A binder for this site on the DUF2188 domain-containing protein from Microvirga had to cover valine and isoleucine side chains on a set of strands while satisfying the acidic, basic and polar groups around them. Burying the first kind of surface is generally favorable, whereas burying the second without a partner is costly.

Target sequence: MDDYFVIQPIGGLWTVVSSEIIVARCPTLPEAIKAAVQVASRTAAYGRRVQVLVDEPEGGRAIIWDSTRDGYSAA

Starting antibody Fv: VH: EVQLQQSGAELVRPGASVKLSCTASGFTFTDNLIHWVKQRPEQGLEWIGRILPKDGDTRYAPKFQDKATITADTSSNTAYLQLSSLTSEDTAVYYCTRSSDRILLALAYWGQGTTLTVSS VL: DIQMTQTTSSLSASLGDRVTISCRASQDILVILNWYQQKPDGTVKLLIYYANNLASGVPSRFSGSGSGTDYSLTISNLEQEDIATYFCQQSLSYPWTFGGGTKLEIK

Modelled complex:
């Protein structure tokens, strides 16, 4: 059972969305990724696979963090 | 090819319960939130709530918290809206709907609607 | 809850006209504002998402604008097929809420 955090450009801000809930809105993509990975790492501590995805303005979608391949810790 | 097929019109009496269905095809049912929307001509569109089928997690608008129960059956790719203690205020068209993968915060796909009439 | 208000409940215009439908939110909705078209047969489709983005397959005579609390939908070069009711909707936070609708008729 996988959980997803998707980072999309919405209204000029990089917006982190999970299950149709806005988790963060950031002026830059690096800030949005940091915010998304922090929340995703806490979620992964409950034993679920979690992925952070970025939707590029030109249409691509990339997995930029995955709890099964990347490290995580309770911060 | 995303399709949300809703059950047919219902005529029911006040005080009864009814269960409306929404059968999904063309996407992974378990991973996608299914929403329900009520429409009365005088009241416009009202968001009832939504479910994530894979774990049954639901959210409801406060107005519908004690009126509506949303469930899903992952074996049949079907979401349900159950309405209890029916009154004339429940006479409406009910839509199921979902977002798309790229437009997460808008309702991109709509079922055809189910007309519910509550009459003595 | 975020209230969405469409003060014009019905609007009559001629073919070829430019029409603007207004929508106001009770608080800033951060351009997370969508527009839907409901045809007389009850068919609903997404027209505009996030204030100003055209949904797939929507003619370019439709456009959206606005920010903060004030948003609008513009239909240029009005056509017979544009007879419908138009709803705005916010998805910033649950419960998601709709405007009361603006019914467009062609005289």
């Amino acid at each position: 059972m996988d959980d997803y955090f998707v980072i999309q450009p919405i209204g000029g801000l990089w917006t982190v969305v999970s299950s149709e809930i806005i988790v963060a809105r950031c002026p830059t993509l690096p800030e949005a990724i940091k915010a998304a990975v922090q929340v995703a790492s806490r979620t992964a501590a409950y034993g679920r696979r979690v992925q952070v995805l970025v939707d590029e303005p030109e249409g691509g979608r990339a997995i930029i963090w995955d709890s099964t391949r990347d490290g995580y810790s309770a911060a | 090819e995303v399709q949300l097929q809703q059950s047919g019109a219902e005529l029911v009496r006040p005080g009864a319960s009814v269960k409306l269905s929404c059968t999904a095809s063309g996407f992974t049912f378990t991973d996608n939130l299914i929403h329900w929307v009520k429409q009365r001509p005088e009241q416009g569109l009202e968001w009832i709530g939504r479910i994530l089928p894979k774990d049954g997690d639901t959210r409801y608008a406060p107005k519908f918290q004690d009126k509506a129960t949303i469930t899903a059956d992952t074996s049949s790719n079907t979401a349900y809206l159950q309405l209890s203690s029916l009154t004339s205020e429940d006479t409406a068209v009910y839509y199921c709907t979902r977002s798309s993968d790229r437009i997460l915060l808008a309702l991109a796909y709509w079922g055809q609607g189910t007309t519910l009439t509550v009459s003595s | 809850d975020i209230q969405m208000t469409q003060t014009t409940s019905s609007l009559s215009a001629s073919l070829g006209d430019r029409v603007t439908i207004s929508c106001r939110a009770s608080q800033d909705i951060l351009v997370i504002l969508n527009w839907y078209q409901q045809k007389p047969d009850g068919t609903v489709k997404l027209l505009i998402y996030y204030a100003n983005n055209l949904a797939s397959g929507v003619p370019s005579r439709f456009s959206g604008s606005g920010s903060g609390t004030d948003y609008s939908l513009t239909i240029s070069n009005l056509e017979q097929e544009d007879i419908a009711t138009y709803f705005c909707q916010q998805s910033l936070s649950y419960p998601w809420t709709f405007g009361g609708g603006t019914k467009l008729e062609i005289k």

All structures and outcomes were computed, inferred from a model's assessment of the interface rather than measured. Residues were numbered sequentially along each chain, not by an antibody convention. Each variant was built on the running best, initially the starting Fv, and compared with it.

The first variant combined heavy-chain Arg102 to Leu with light-chain Ile32 to Lys. Arg102, in CDR-H3, hydrogen-bonded through its backbone to target Gln8, bonded to the target Gly59 backbone, and lay against target Arg61 despite their like charges. Ile32, in CDR-L1, touched target Ile10. Predicted affinity after the substitutions was greatly reduced. No reliable pose emerged, so the contacts could not explain the loss or assign it to either change.

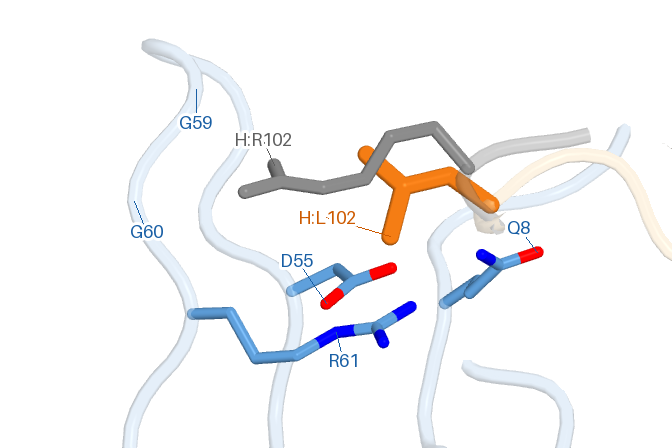
Heavy-chain Arg102 to Leu, overlaid on the earlier pose, with the old side chain gray, the new one orange, and target Gln8, Asp55, Gly59, Gly60 and Arg61 blue. The close-ups each come from a single predicted structure, whose polar contacts are dashed; the text goes by what most predictions agree on, which may be fewer bonds.

Heavy-chain Leu33 to Ile altered a CDR-H1 residue resting on target Ser19 and Glu20. The model estimated that it boosted binding, and this variant became the running best. Isoleucine touched the same residues, so any advantage may have lain in how its branched shape fitted this loop.

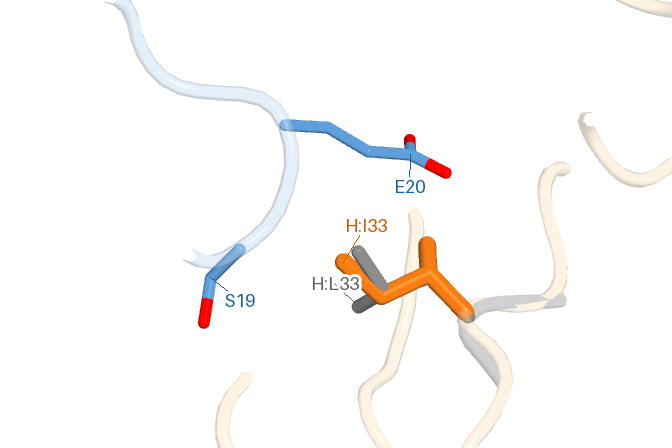
Heavy-chain Leu33 to Ile beside target Ser19 and Glu20.

Heavy-chain Lys54 to His replaced a CDR-H2 residue that touched target Met1 and hydrogen-bonded to the target Asp2 backbone. The substitution neither helped nor hurt modelled binding and was not kept. Histidine retained only the Met1 contact, suggesting that the hydrogen bond contributed little.

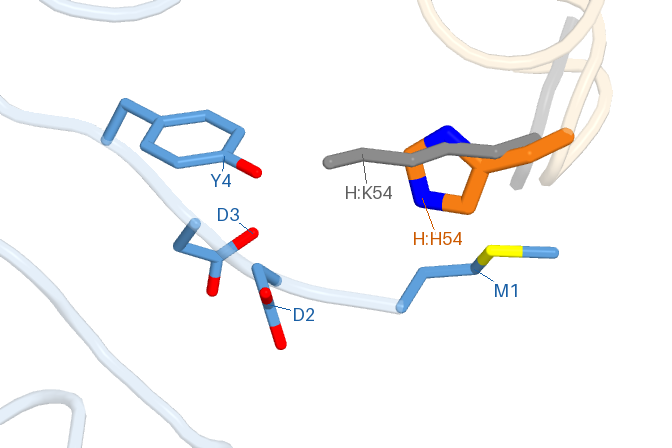
Heavy-chain Lys54 to His near target Met1, Asp2, Asp3 and Tyr4.

Light-chain Tyr50 to Phe removed the hydroxyl from a CDR-L2 ring lying on target Ile10. Given this substitution, the model expected diminished binding. The ring still met Ile10, while heavy-chain Arg102 left target Arg61 and formed a salt bridge with target Asp55. The hydroxyl may have helped set the local geometry, although no specific bond accounted for this.

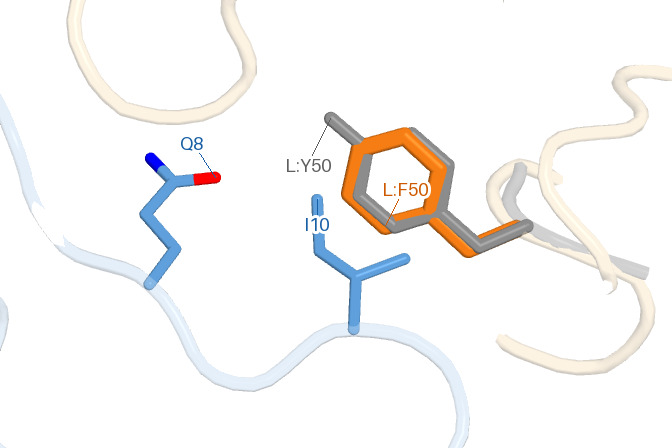
Light-chain Tyr50 to Phe with target Gln8 and Ile10.

Light-chain Leu30 to Trp was paired with light-chain Tyr94 to Asn. In the running best, Leu30 of CDR-L1 contacted target Arg25, and Tyr94 of CDR-L3 contacted target Ile21. Introduced together, they gave improved predicted affinity, and both were carried forward. Trp30 lay against Arg25, whereas Asn94 only grazed Ile21. A broad indole ring is a plausible partner for arginine, but neither substitution was tested alone.

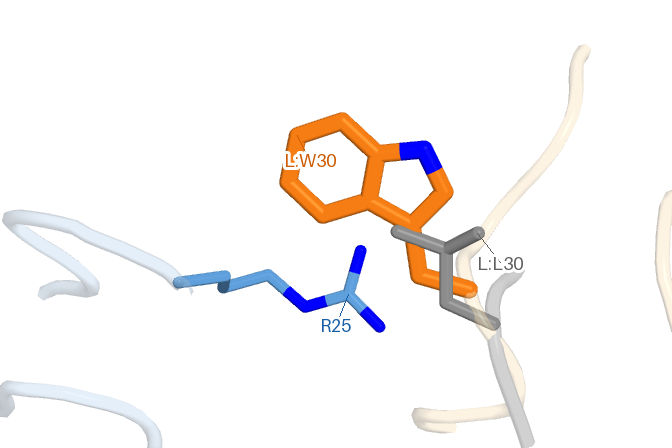
Light-chain Leu30 to Trp beside target Arg25.

Heavy-chain Lys54 to Glu and Asp55 to Thr changed adjacent CDR-H2 residues. Lys54 now only skimmed target Asp2 and Tyr4, and Asp55 touched target Met1. Computed affinity after this pair was sharply reduced, and the model could not place the antibody with confidence. Repulsion between the new glutamate and the target's acidic N-terminal segment was possible, but could not be separated from an effect of the threonine.

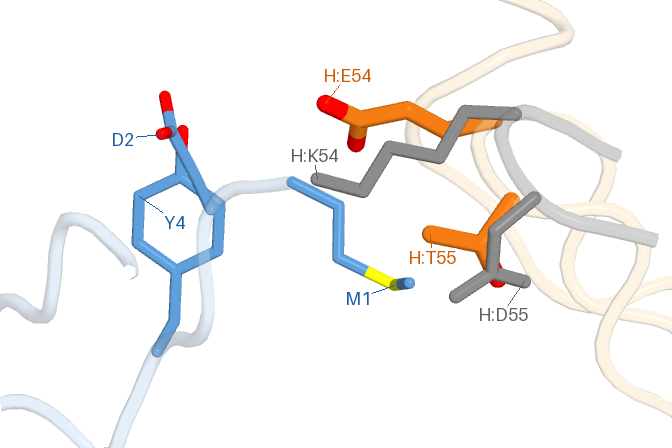
Heavy-chain Lys54 to Glu and Asp55 to Thr, overlaid on the earlier pose, with target Met1, Asp2 and Tyr4.

Heavy-chain Arg102 to Phe was combined with heavy-chain Leu104 to Ile. Arg102 engaged target Gln8, Gly59 and Arg61, while Leu104 covered target Val6, Gln8 and Val17. The model estimated that the pair greatly diminished binding. The pose shifted, with Ile104 keeping the leucine's partners and Phe102 keeping only the backbone bond to Gln8. The missing contacts pointed toward position 102 without isolating it.

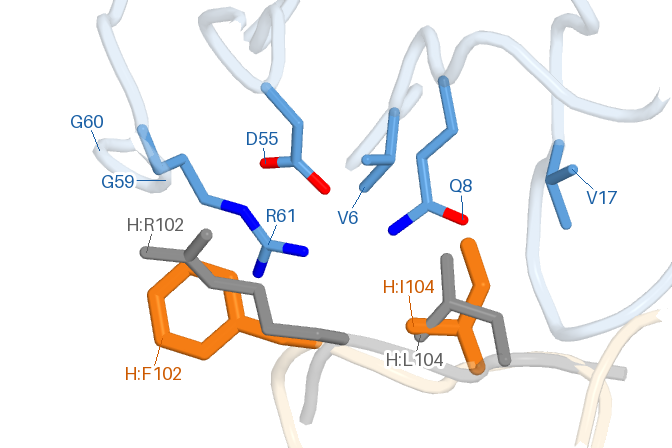
Heavy-chain Arg102 to Phe and Leu104 to Ile amid target Val6, Gln8, Val17, Gly59 and Arg61.

Light-chain Tyr50 to Pro removed the aromatic ring that rested on target Ile10. On evaluation, the substitution hurt predicted binding. Proline scarcely reached Ile10 and may also have constrained the loop. Together with the phenylalanine result, this suggested that the site preferred the complete tyrosine side chain.

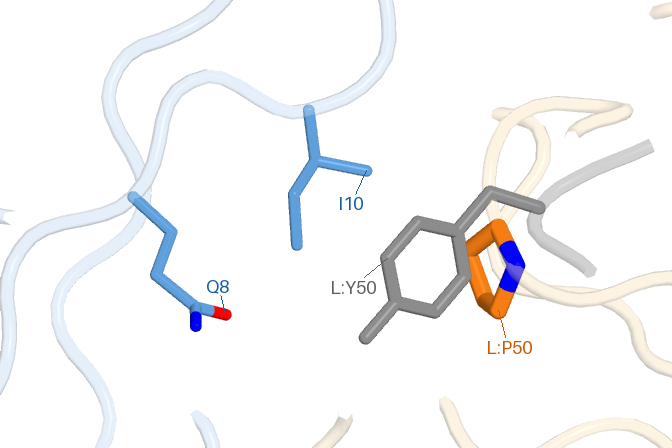
Light-chain Tyr50 to Pro with target Gln8 and Ile10.

Heavy-chain Arg102 to Asn changed, on its own, the residue that spanned target Gln8, Gly59 and Arg61. Given asparagine, the model expected much weaker binding. The backbone bond to Gln8 survived, but the Gly59 bond and Arg61 contact disappeared. Polarity alone was apparently insufficient: arginine probably supplied both the reach and the hydrogen-bond donors for the Gly59 backbone. Its loss could also have accounted for the earlier leucine and phenylalanine variants at this position.

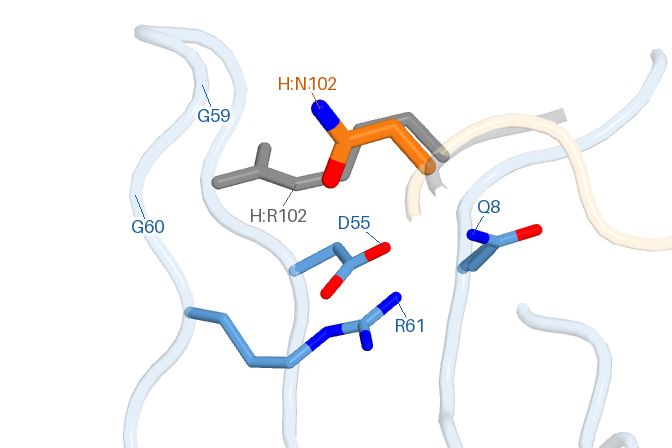
Heavy-chain Arg102 to Asn with target Gln8, Asp55, Gly59, Gly60 and Arg61.

Light-chain Leu92 to Asp replaced a CDR-L3 residue in marginal contact with target Ile22. Introduced into the binder, it gave higher predicted affinity and joined the running best. Asp92 formed a salt bridge with target Arg25. The gain probably came from exchanging an underused hydrophobic side chain for a complementary charge.

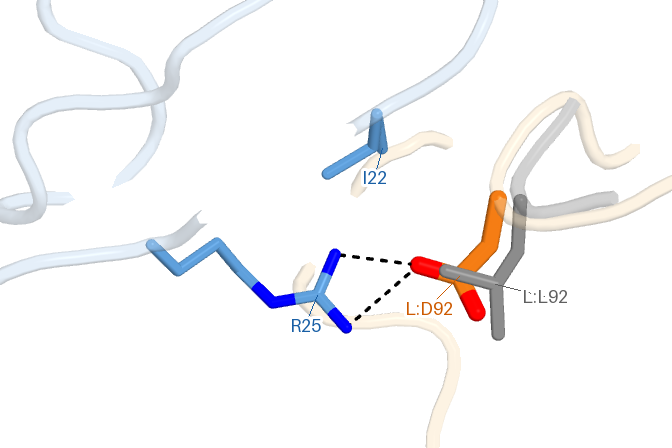
Light-chain Leu92 to Asp near target Ile22 and Arg25.

Heavy-chain Arg50 to Lys accompanied heavy-chain Leu104 to Pro. Arg50, in CDR-H2, hydrogen-bonded to the target Ser19 backbone, and Leu104 sat on target Val6, Gln8 and Val17. Predicted affinity after both was essentially unchanged, and neither was kept. Lysine preserved the Ser19 bond, while proline retained Gln8 and Val17 but lost Val6. The Val6 contact thus seemed dispensable, unless the two changes offset each other.

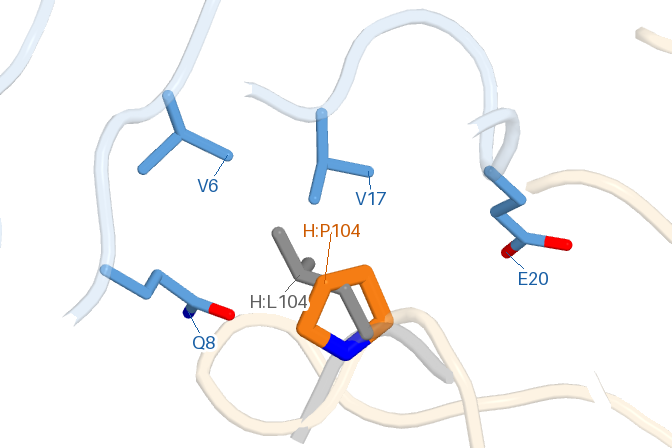
Heavy-chain Leu104 to Pro with target Val6, Gln8, Val17 and Glu20.

Heavy-chain Asp101 to Leu altered a CDR-H3 residue whose backbone hydrogen-bonded to target Arg61. The model estimated that it diminished binding. That bond persisted, but neighboring Arg102 gave up its packing against Arg61, settled against target Gly59 and formed a salt bridge with target Asp55. As with light-chain Tyr50 to Phe, this new bridge accompanied a poorer prediction, suggesting that leucine disturbed a preferred loop arrangement.

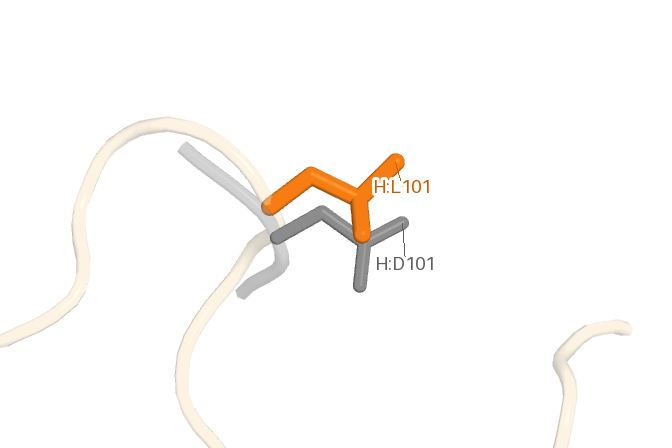
Heavy-chain Asp101 to Leu, with no target residue close enough to be drawn.

Heavy-chain Asp55 to Tyr was made with heavy-chain Asp101 to Pro. Asp55 by then only brushed target Arg48, and Asp101 made its backbone bond to target Arg61. Given both, the model expected roughly unaltered binding, and the running best stood. Tyr55 hydrogen-bonded to target Asp3 and lay against it and Arg48, while Pro101 kept the backbone bond. Heavy-chain Arg59 gained contact with target Ile21, and heavy-chain Lys54 lost its bond to target Asp2. Gains and losses may have cancelled, or proline may have suited the loop better than leucine had.

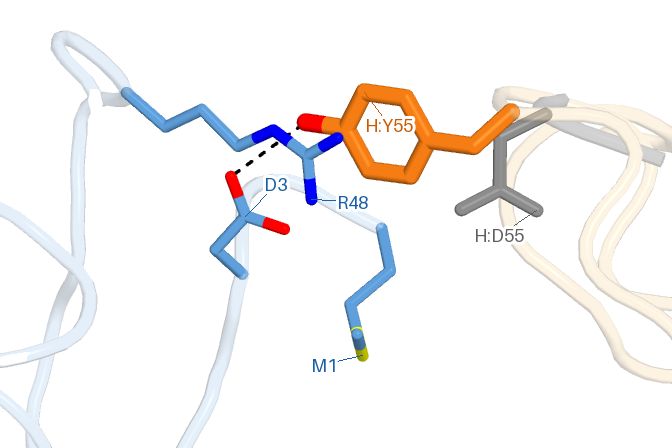
Heavy-chain Asp55 to Tyr near target Met1, Asp3 and Arg48.

Heavy-chain Leu105 to Tyr changed the CDR-H3 residue that sat among target Val17, Glu20 and Ile22. Placed in the binder, tyrosine severely compromised predicted affinity. No dependable pose was obtained, but the larger, hydroxyl-bearing ring may not have fitted the space that leucine occupied.

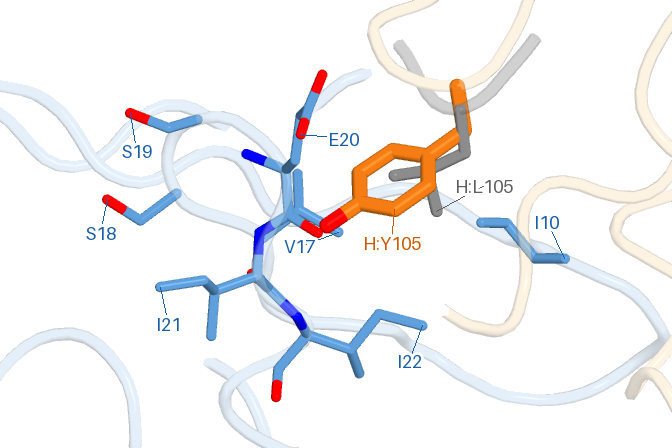
Heavy-chain Leu105 to Tyr, overlaid on the earlier pose, with target Ile10 and Val17 through Ile22.

Heavy-chain Leu105 to Pro replaced the same contact with target Val17, Glu20 and Ile22. When evaluated, it badly hurt modelled binding. Proline touched only Glu20. Heavy-chain Leu104 also lost target Val6 and Gln8, and heavy-chain Arg102 no longer lay against target Arg61. New contacts from heavy-chain Arg59 to target Ile21 and light-chain Val31 to target Ile10 did not compensate. Leucine probably both filled the hydrophobic patch and helped position the rest of CDR-H3.

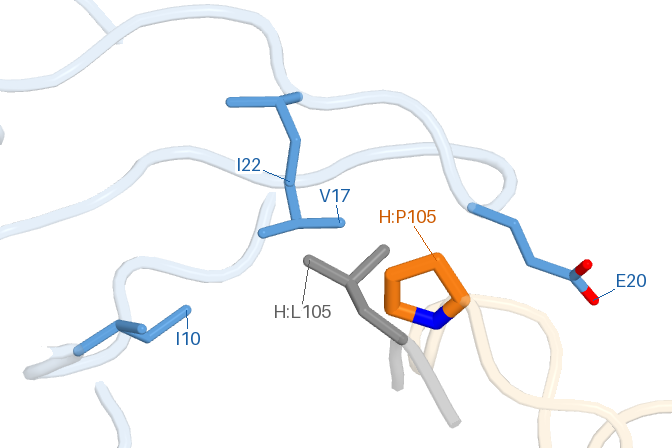
Heavy-chain Leu105 to Pro with target Ile10, Val17, Glu20 and Ile22.

The best design overall carried heavy-chain Leu33 to Ile and light-chain Leu30 to Trp, Leu92 to Asp and Tyr94 to Asn. It was predicted to bind far better than the starting Fv, with a confidently modelled interface.

Final sequence: VH: EVQLQQSGAELVRPGASVKLSCTASGFTFTDNIIHWVKQRPEQGLEWIGRILPKDGDTRYAPKFQDKATITADTSSNTAYLQLSSLTSEDTAVYYCTRSSDRILLALAYWGQGTTLTVSS VL: DIQMTQTTSSLSASLGDRVTISCRASQDIWVILNWYQQKPDGTVKLLIYYANNLASGVPSRFSGSGSGTDYSLTISNLEQEDIATYFCQQSDSNPWTFGGGTKLEIK

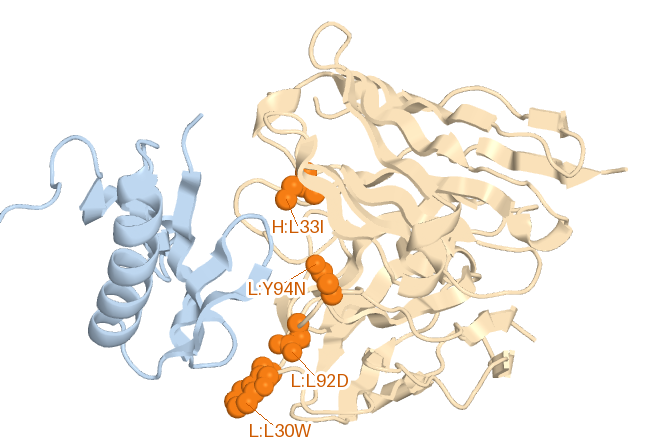
The whole final complex, with the target pale blue, the binder pale orange and side chains that differ from the start as orange spheres.

The predictions favored an interface built around heavy-chain CDR-H3, with arginine at 102 reaching the target Gly59 backbone and a medium-sized aliphatic leucine at 105 on target Val17 and Ile22. On the light chain, they favored tyrosine at 50 over target Ile10 and an acid at 92 facing target Arg25. Light-chain Trp30, favored in combination with Asn94, covered target Leu13 and Arg25. Heavy-chain Ile33 suited the target Ser19–Glu20 loop, where heavy-chain His35 and Ser99 hydrogen-bonded to Glu20 and light-chain Trp96 lay against it, although those three were never varied.

Heavy-chain positions 50, 54, 55, 101 and 104 accepted certain substitutions, mostly in pairs, without predicted gain. The predictions disfavored replacing heavy-chain Arg102 or light-chain Tyr50 and, on the heavy chain, placing tyrosine or proline at 105, leucine at 101, or glutamate at 54 together with threonine at 55.